Nanobody variants against human carboxypeptidase X1

The target is human probable carboxypeptidase X1 (CPXM1).

Target sequence: TGCPPLGLESLRVSDSRLEASSSQSFGLGPHRGRLNIQSGLEDGDLYDGAWCAEEQDADPWFQVDAGHPTRFSGVITQGRNSVWRYDWVTSYKVQFSNDSRTWWGSRNHSSGMDAVFPANSDPETPVLNLLPEPQVARFIRLLPQTWLQGGAPCLRAEILAC

Starting nanobody, numbered sequentially along its chain: EVQLLESGGGEVQPGGSLRLSCAASGFTFSSYAISWYRQAPGKQREWVSTIYSGGKTNYAESVKGRFTISRDNAKNTLYLQMSSLRAEDTAVYYCARHGSTSGSYAFDYWGQGTLVTVKP

This is the structural model for those sequences.
Amino acid sequence: TGCPPLGLESLRVSDSRLEASSSQSFGLGPHRGRLNIQSGLEDGDLYDGAWCAEEQDADPWFQVDAGHPTRFSGVITQGRNSVWRYDWVTSYKVQFSNDSRTWWGSRNHSSGMDAVFPANSDPETPVLNLLPEPQVARFIRLLPQTWLQGGAPCLRAEILAC
Amino acid sequence: EVQLLESGGGEVQPGGSLRLSCAASGFTFSSYAISWYRQAPGKQREWVSTIYSGGKTNYAESVKGRFTISRDNAKNTLYLQMSSLRAEDTAVYYCARHGSTSGSYAFDYWGQGTLVTVKP
């Protein structure tokens, strides 16, 4: 069997362990970047169904602190669940760290360059990417590279870890 | 540059029909919820109808059964088909893009409006 979910969807990973480079609003903050999270159903709800970076953020990232050294093996992403606006990331890179200061990337063995993972093409369908090699680290970042034209980098995620 | 341009307003007799259009440019039209609002002289702006990014529609109670919102994503155009018009429907009608995230009242872009006058 594959590695189990770290716990973004299940809330085992608390909100305090999720950070991001920026957020469009509190209702699109990193605490909303959890796989299968749903937007509010009424016009007055303040919580939407994704993390979304600011449109002006030149280097967007979404970060998970596993709290201890963890073997990361894969990433599942979805786009933005919303009644207001569809958005989704179409490709991303992955980085790891032990101290949240020094980072290294998941590598494409063929090219020797950082791997670029294909992501989503619609708001809901989850896309799994297994890492070329599992990495042991405390922190993992998803770094959107491309996203829906004219939109913003928005995602929900789950991390697979053993 | 985001632009919304309403058209199709005019004078009409009670019981008549009009179709309003809102031409959109400068953004990915199909990805946004878009609404019609109206404002009669001396009154607050009133929500009329919304078509959501997934195509679901919703209407204010005062217009249900008389107004139909629709969109043509290939033409980047929002429509409001109004029928059985009444004097109370006289207002300037605006289309608005929902640019803020969930729960925000503020819309990030509005059109200039088109006047509908229902004459006795």
């Amino acid at each position: 069997t594959g590695c189990p979910p770290l716990g973004l969807e299940s809330l085992r990973v608390s909100d305090s362990r999720l950070e991001a480079s920026s957020s469009q609003s509190f209702g699109l903050g990193p605490h909303r970047g959890r796989l299968n999270i749903q937007s509010g159903l009424e016009d007055g709800d303040l919580y939407d169904g994704a993390w979304c970076a600011e449109e002006q953020d030149a280097d967007p990232w979404f970060q998970v602190d596993a709290g201890h050294p963890t073997r990361f093996s894969g990433v599942i992403t979805q786009g933005r669940n919303s009644v207001w606006r569809y958005d989704w990331v179409t490709s991303y890179k992955v980085q790891f760290s032990n101290d949240s200061r020094t980072w290294w990337g998941s590598r494409n063995h063929s090219s020797g360059m950082d791997a670029v993972f294909p992501a989503n093409s619609d708001p809901e369908t989850p896309v799994l990417n297994l890492l070329p090699e599992p990495q042991v680290a405390r922190f993992i970042r998803l770094l959107p590279q491309t996203w829906l034209q004219g939109g913003a980098p928005c995602l929900r995620a789950e991390i697979l870890a053993c | 540059e985001v632009q919304l341009l309403e058209s199709g307003g005019g004078e009409v007799q009670p019981g008549g029909s009009l179709r309003l259009s809102c031409a959109a440019s400068g953004f990915t039209f199909s990805s946004y919820a878009i609404s019609w609002y109206r404002q009669a002289p001396g009154k607050q702006r009133e929500w009329v109808s919304t078509i959501y990014s997934g195509g679901k529609t919703n209407y204010a109670e005062s217009v249900k059964g008389r107004f139909t919102i629709s969109r043509d994503n290939a033409k980047n155009t929002l429509y409001l088909q109004m029928s059985s018009l009444r004097a109370e429907d006289t207002a300037v009608y605006y289309c608005a893009r929902h640019g803020s995230t969930s729960g925000s009242y503020a819309f990030d872009y509005w059109g200039q409006g088109t006047l509908v006058t229902v004459k006795p």

All structures and binding outcomes here come from computation, and none has been measured.

Q: What does T50R, in the binder's CDR2, do for the starting design?

A: It ranks just as poorly, so the start is kept. Neither design can be placed reliably on the target, leaving no contacts to interpret.

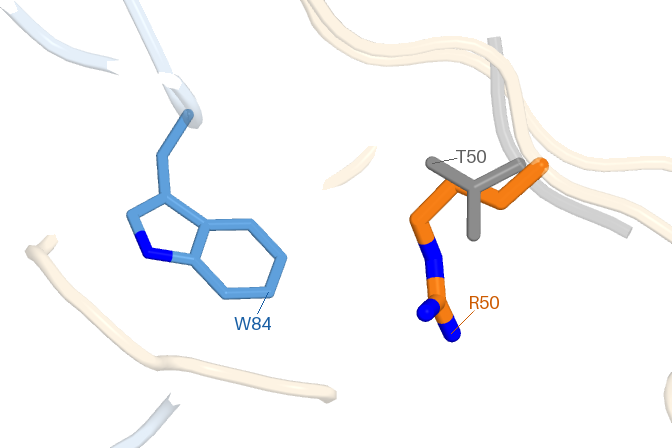
T50R with target W84, showing the old side chain in gray, the new one in orange and target residues in blue. Only one of the repeated predictions is pictured each time, with dashes for its possible hydrogen bonds; the text goes by what most predictions agree on, which may be fewer bonds.

Q: How does A33L, in CDR1, fare?

A: The variant ranks equally low and is dropped. With the larger side chain, the binder's position remains uncertain.

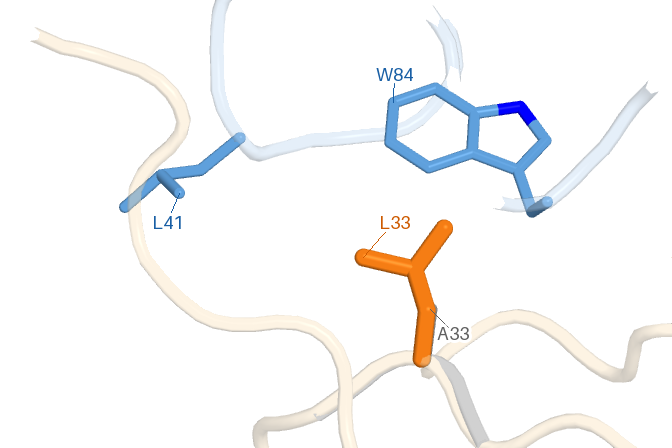
A33L with target L41 and W84, the old binder overlaid on the new pose.

Q: What comes of S31N+S53T+G99D, one change in each CDR?

A: It ranks far better and becomes the best design so far. A defined interface appears, with binder N31 and T53 forming backbone-to-backbone hydrogen bonds to target Y86 and V83, respectively. T53 also rests against target R85 and Y86 and hydrogen-bonds to the latter, while binder D99 has no lasting contact. Backbone pairing probably anchors the binder on this loop, though no single change can be credited.

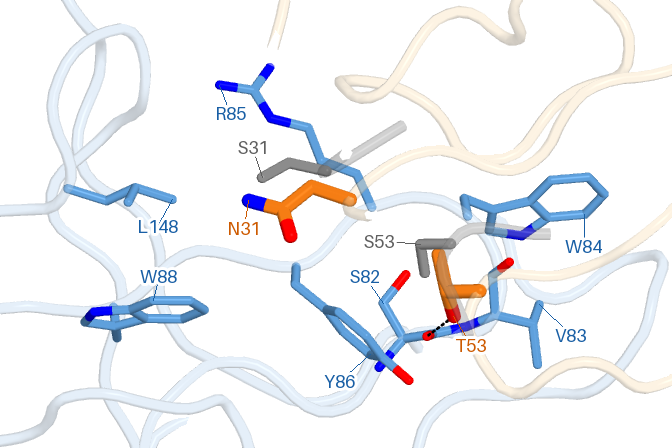
S53T+S31N with target V83, W84, R85 and Y86.

Q: How does N31R+N58H+S104G+Y105N compare with the best design so far?

A: It ranks worse and is discarded. Binder R31 keeps the backbone bond to target Y86 and adds a salt bridge to D87, but sits near the target's positive R85. Binder N105 bonds to the backbone of target G44, while the pose shifts and binder S100 loses its bond to target R80. Repulsion or that loss may outweigh the gains.

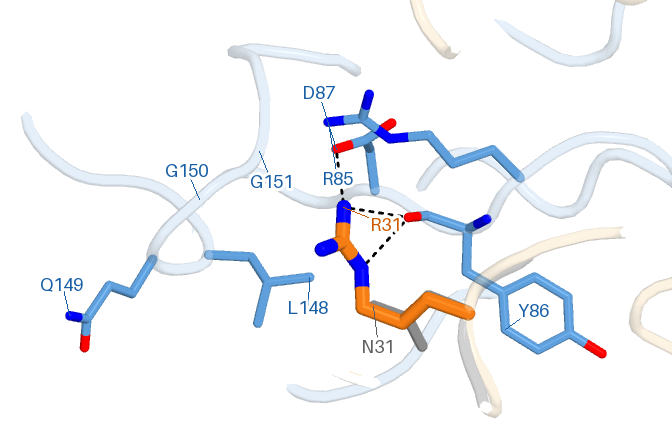
N31R with target R85, Y86, D87 and L148.

Q: What happens with Y32E+A33V+T53I+H98N+S104E?

A: This variant ranks far worse and is dropped. Binder Y32, A33, T53 and H98 hold the target's V83 to Y86 stretch beforehand, and no reliable pose survives the changes. Disturbing so much of that grip is a likely cause.

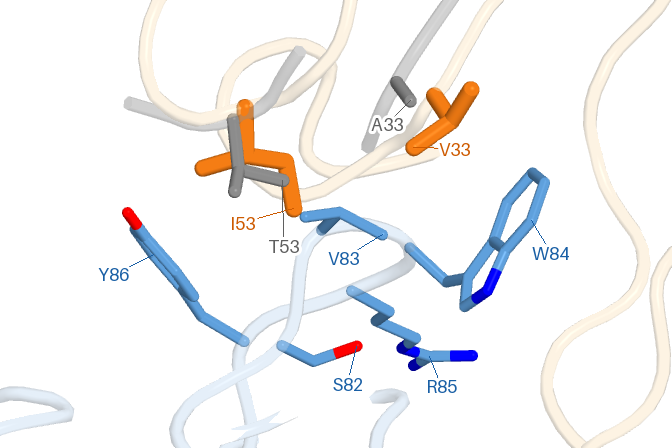
T53I+A33V with target S82 through Y86.

Q: Where does S100Y+S104W+Y105S+A106K+F107Y, all in CDR3, rank?

A: Slightly better, and the whole set carries forward. Binder Y100 trades a backbone bond to target R80 for glancing contact with Q24 and W84. Binder W104 only grazes target D43, and the other new residues make no lasting contact. These contacts do not explain the gain.

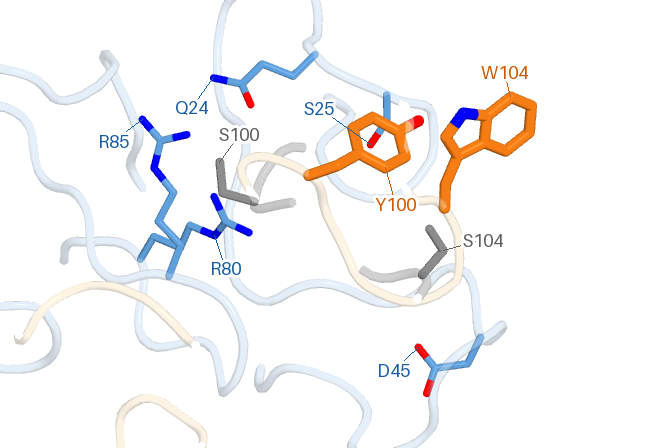
S100Y+S104W with target Q24, D45 and R80.

Q: What is the effect of W104K+K106L?

A: The pair ranks worse and is not kept. Binder residue 104 skims target D43 either way, and binder residue 106 stays unengaged, so the contacts offer no clear reason.

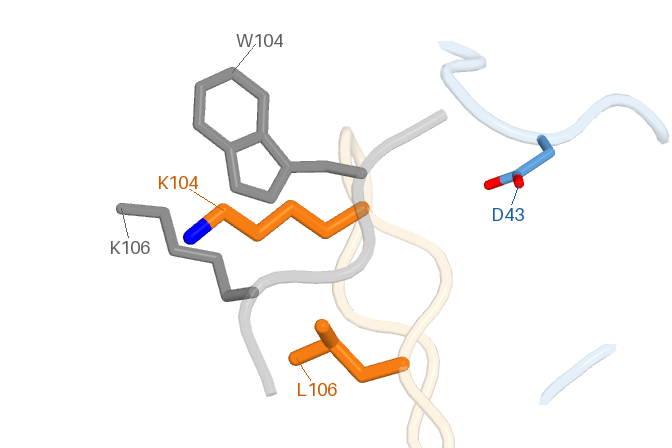
W104K+K106L with target D43.

Q: And T101P+W104K+K106L?

A: It ranks about level with the best design so far, which stays. In a shifted pose, binder P101 lies against target W84, whereas threonine only brushes target S25 and L28. Only T101P separates this variant from the previous one, so proline appears to offset the other changes, perhaps by fitting its ring against the indole.

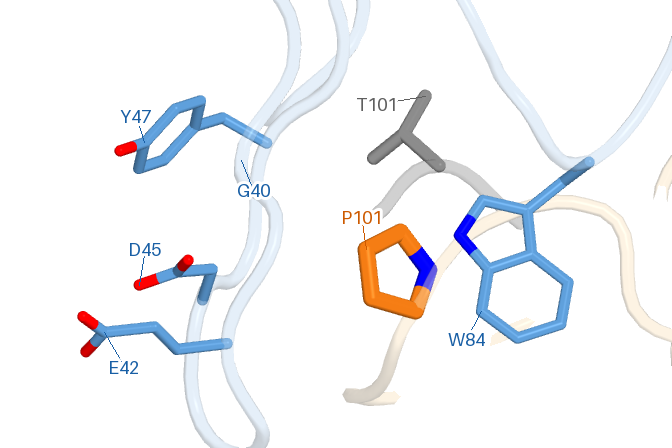
T101P with target D45, Y47 and W84, the old binder overlaid on the new pose.

Q: How does Y32E+T101N+S102F turn out?

A: It ranks far worse and is set aside. The pose shifts, and binder E32 forms a salt bridge with target R85, which tyrosine simply leans on. Binder N101 bonds to the backbone of target G44 and D45, and binder F102 meets target Q24 and S25. These added contacts do not explain the fall, though stripping water from polar groups may cost more than they return.

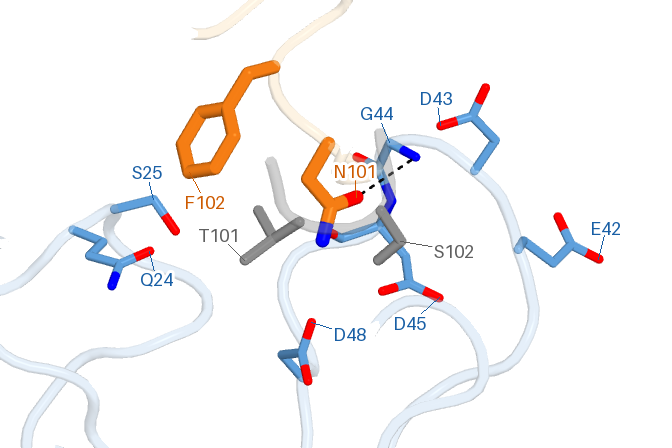
T101N+S102F with target Q24, S25, G44 and D45.

Q: What does T50R+T101P+K106A do?

A: It ranks better and is carried forward. Unlike the threonine it replaces, binder R50 engages the target, forming a salt bridge with D43 and lying against W84. Binder P101 also meets that tryptophan, while A106 stays unengaged. As the pose shifts, binder Y52 and D99 gain hydrogen bonds to target D43 and R80, respectively. T50R does nothing for the start, so any benefit probably depends on an established interface.

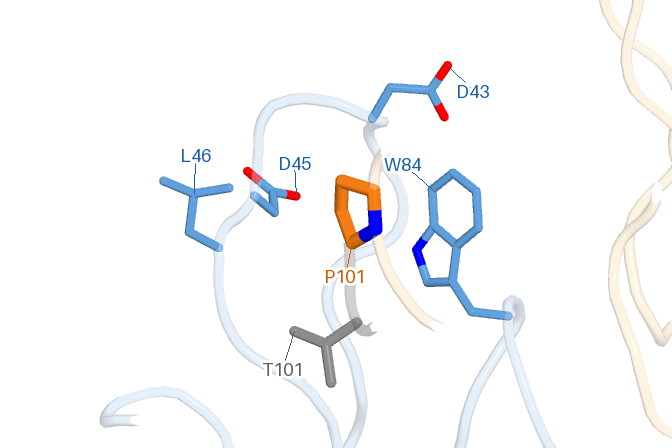
T101P with target D43 and W84, the old binder overlaid on the new pose.

Q: What follows from H98Y+D99F, in CDR3?

A: The variant ranks worse and is dropped. Binder H98's contact with target W84 disappears, as do binder D99's salt bridge to target R85 and backbone bond to R80. The binder adopts a different pose, with its Y98 against target L35 and P126. The larger rings may not fit the earlier arrangement.

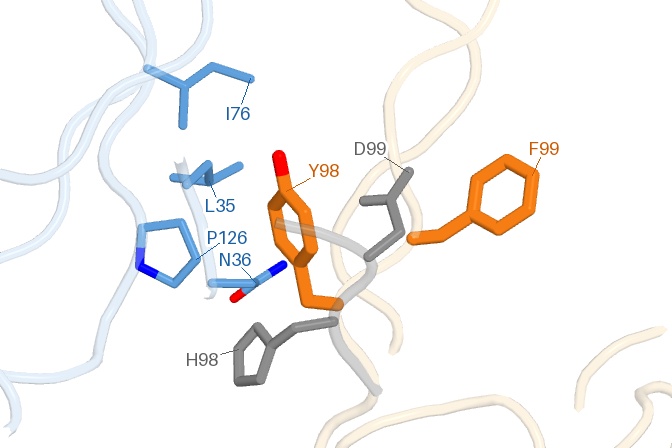
H98Y+D99F with target L35 and P126, the old binder overlaid on the new pose.

Q: How does A33I+N58H rank?

A: Far worse, so neither change is kept. Binder A33 pairs its backbone with target W84 and nestles against it, whereas the variant has no dependable pose. Crowding by isoleucine is plausible, since an earlier variant containing N58H retains a pose, but the change is not isolated.

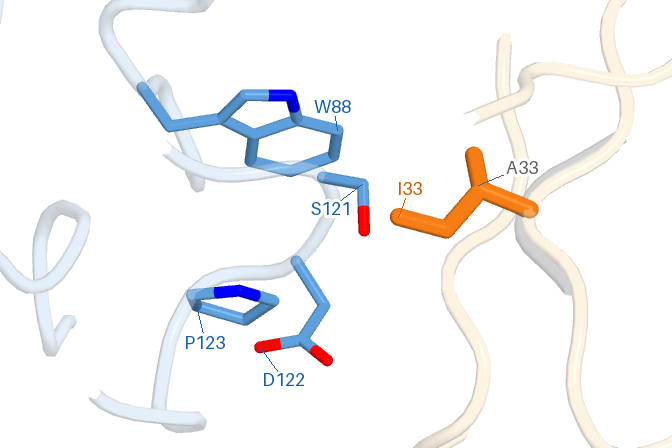
A33I with target W88 and S121 through P123, the old binder overlaid on the new pose.

Q: What results from N31H+S102R?

A: Ranking slightly better, it becomes the best design so far. Binder H31 preserves the backbone bond and packing with target Y86 and also reaches W88 and L148, a hydrophobic patch that may suit a flat ring. Binder R102 only grazes target L46, and binder W104 loses contact with target G27.

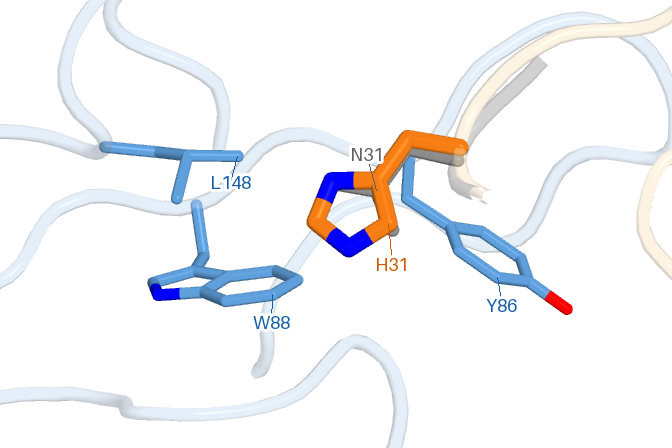
N31H with target Y86, W88 and L148.

Q: How does K56R+N58K+W104Y+S105D+Y107F fare?

A: It ranks slightly better, and the set is kept. Binder K58 turns a faint contact with target D43 into a salt bridge, and binder R56 hydrogen-bonds to the backbone of target L41. Binder Y104 settles against target D43, G44 and W84, while binder positions 105 and 107 remain unengaged. Losing the salt bridge from binder D99 to target R85 may limit the gain.

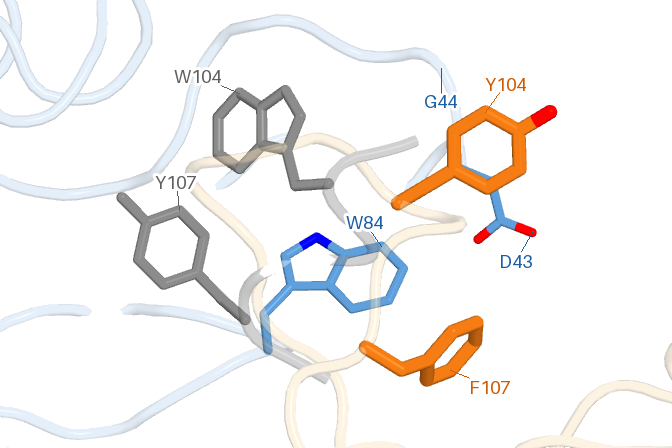
W104Y+Y107F with target D43, G44 and W84, the old binder overlaid on the new pose.

Q: What does the reversal R56K do?

A: It ranks about the same, so binder R56 stays. Lysine gives up the bond to target L41, with small contact changes elsewhere, suggesting that this bond contributes little.

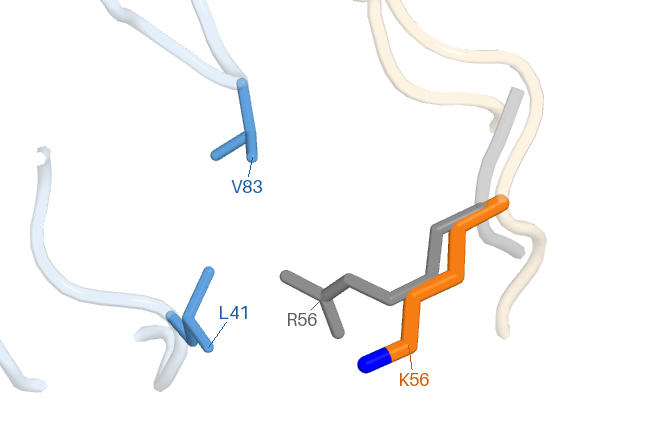
R56K with target L41 and V83.

Q: What comes of Y100W+Y109I?

A: The pair ranks better and is kept. Binder W100 retains tyrosine's contacts with target D48 and W84 and extends to G27, L28, L46 and Y47. Binder residue 109 has no lasting contact in either form. The broader ring plausibly fills the space between target loops more fully, although the changes are not tested separately.

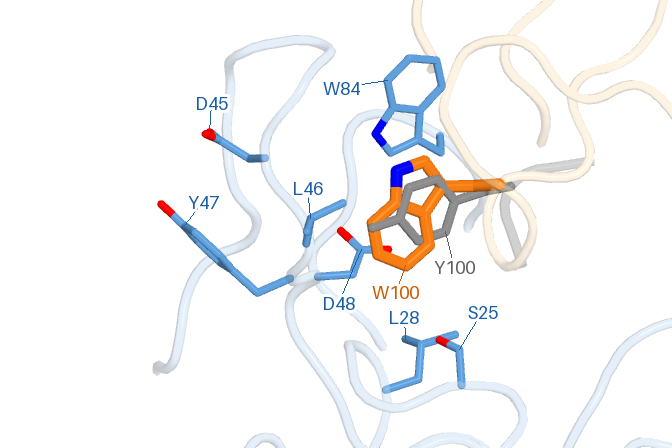
Y100W with target L28, L46, Y47, D48 and W84.

This variant is the best overall, ranking far better than the start, with a confidently predicted interface.

Final sequence: EVQLLESGGGEVQPGGSLRLSCAASGFTFSHYAISWYRQAPGKQREWVSRIYTGGRTKYAESVKGRFTISRDNAKNTLYLQMSSLRAEDTAVYYCARHDWPRGYDAFDIWGQGTLVTVKP

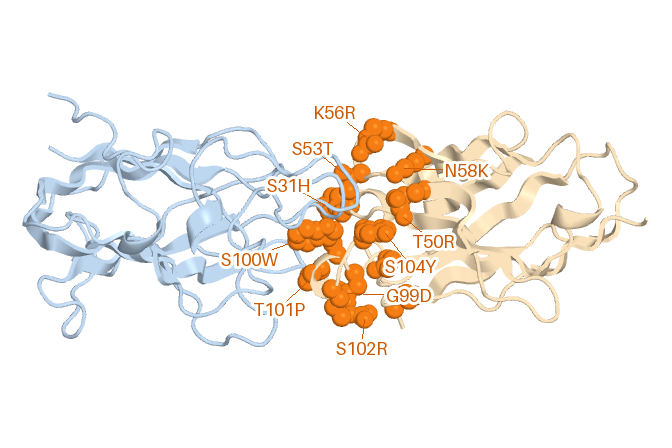
The whole final complex, with the target pale blue, the binder pale orange and side chains that differ from the start as orange spheres.

The predictions favor a binder that pairs backbones with the target's V83 to Y86 loop and surrounds its W84. Binder positions 31, 33 and 53 supply the pairing, with a flat histidine at 31, a small alanine at 33 and a hydrogen-bonding threonine at 53, while binder Y32 rests on target R85. Rings at binder positions 52, 98, 100, 101 and 104 enclose target W84, with a broad aromatic at 100 also reaching the neighboring loops. The target's acidic D43 is met by positive side chains at binder positions 50 and 58 and a hydrogen bond from binder Y52.

The predictions disfavor binder variants with larger residues at 33, glutamate at 32, or bulkier aromatics at both 98 and 99, though these warnings rest mostly on combined changes. An added salt bridge is no guarantee of a better rank, particularly when it comes with a nearby like charge or the loss of established contacts.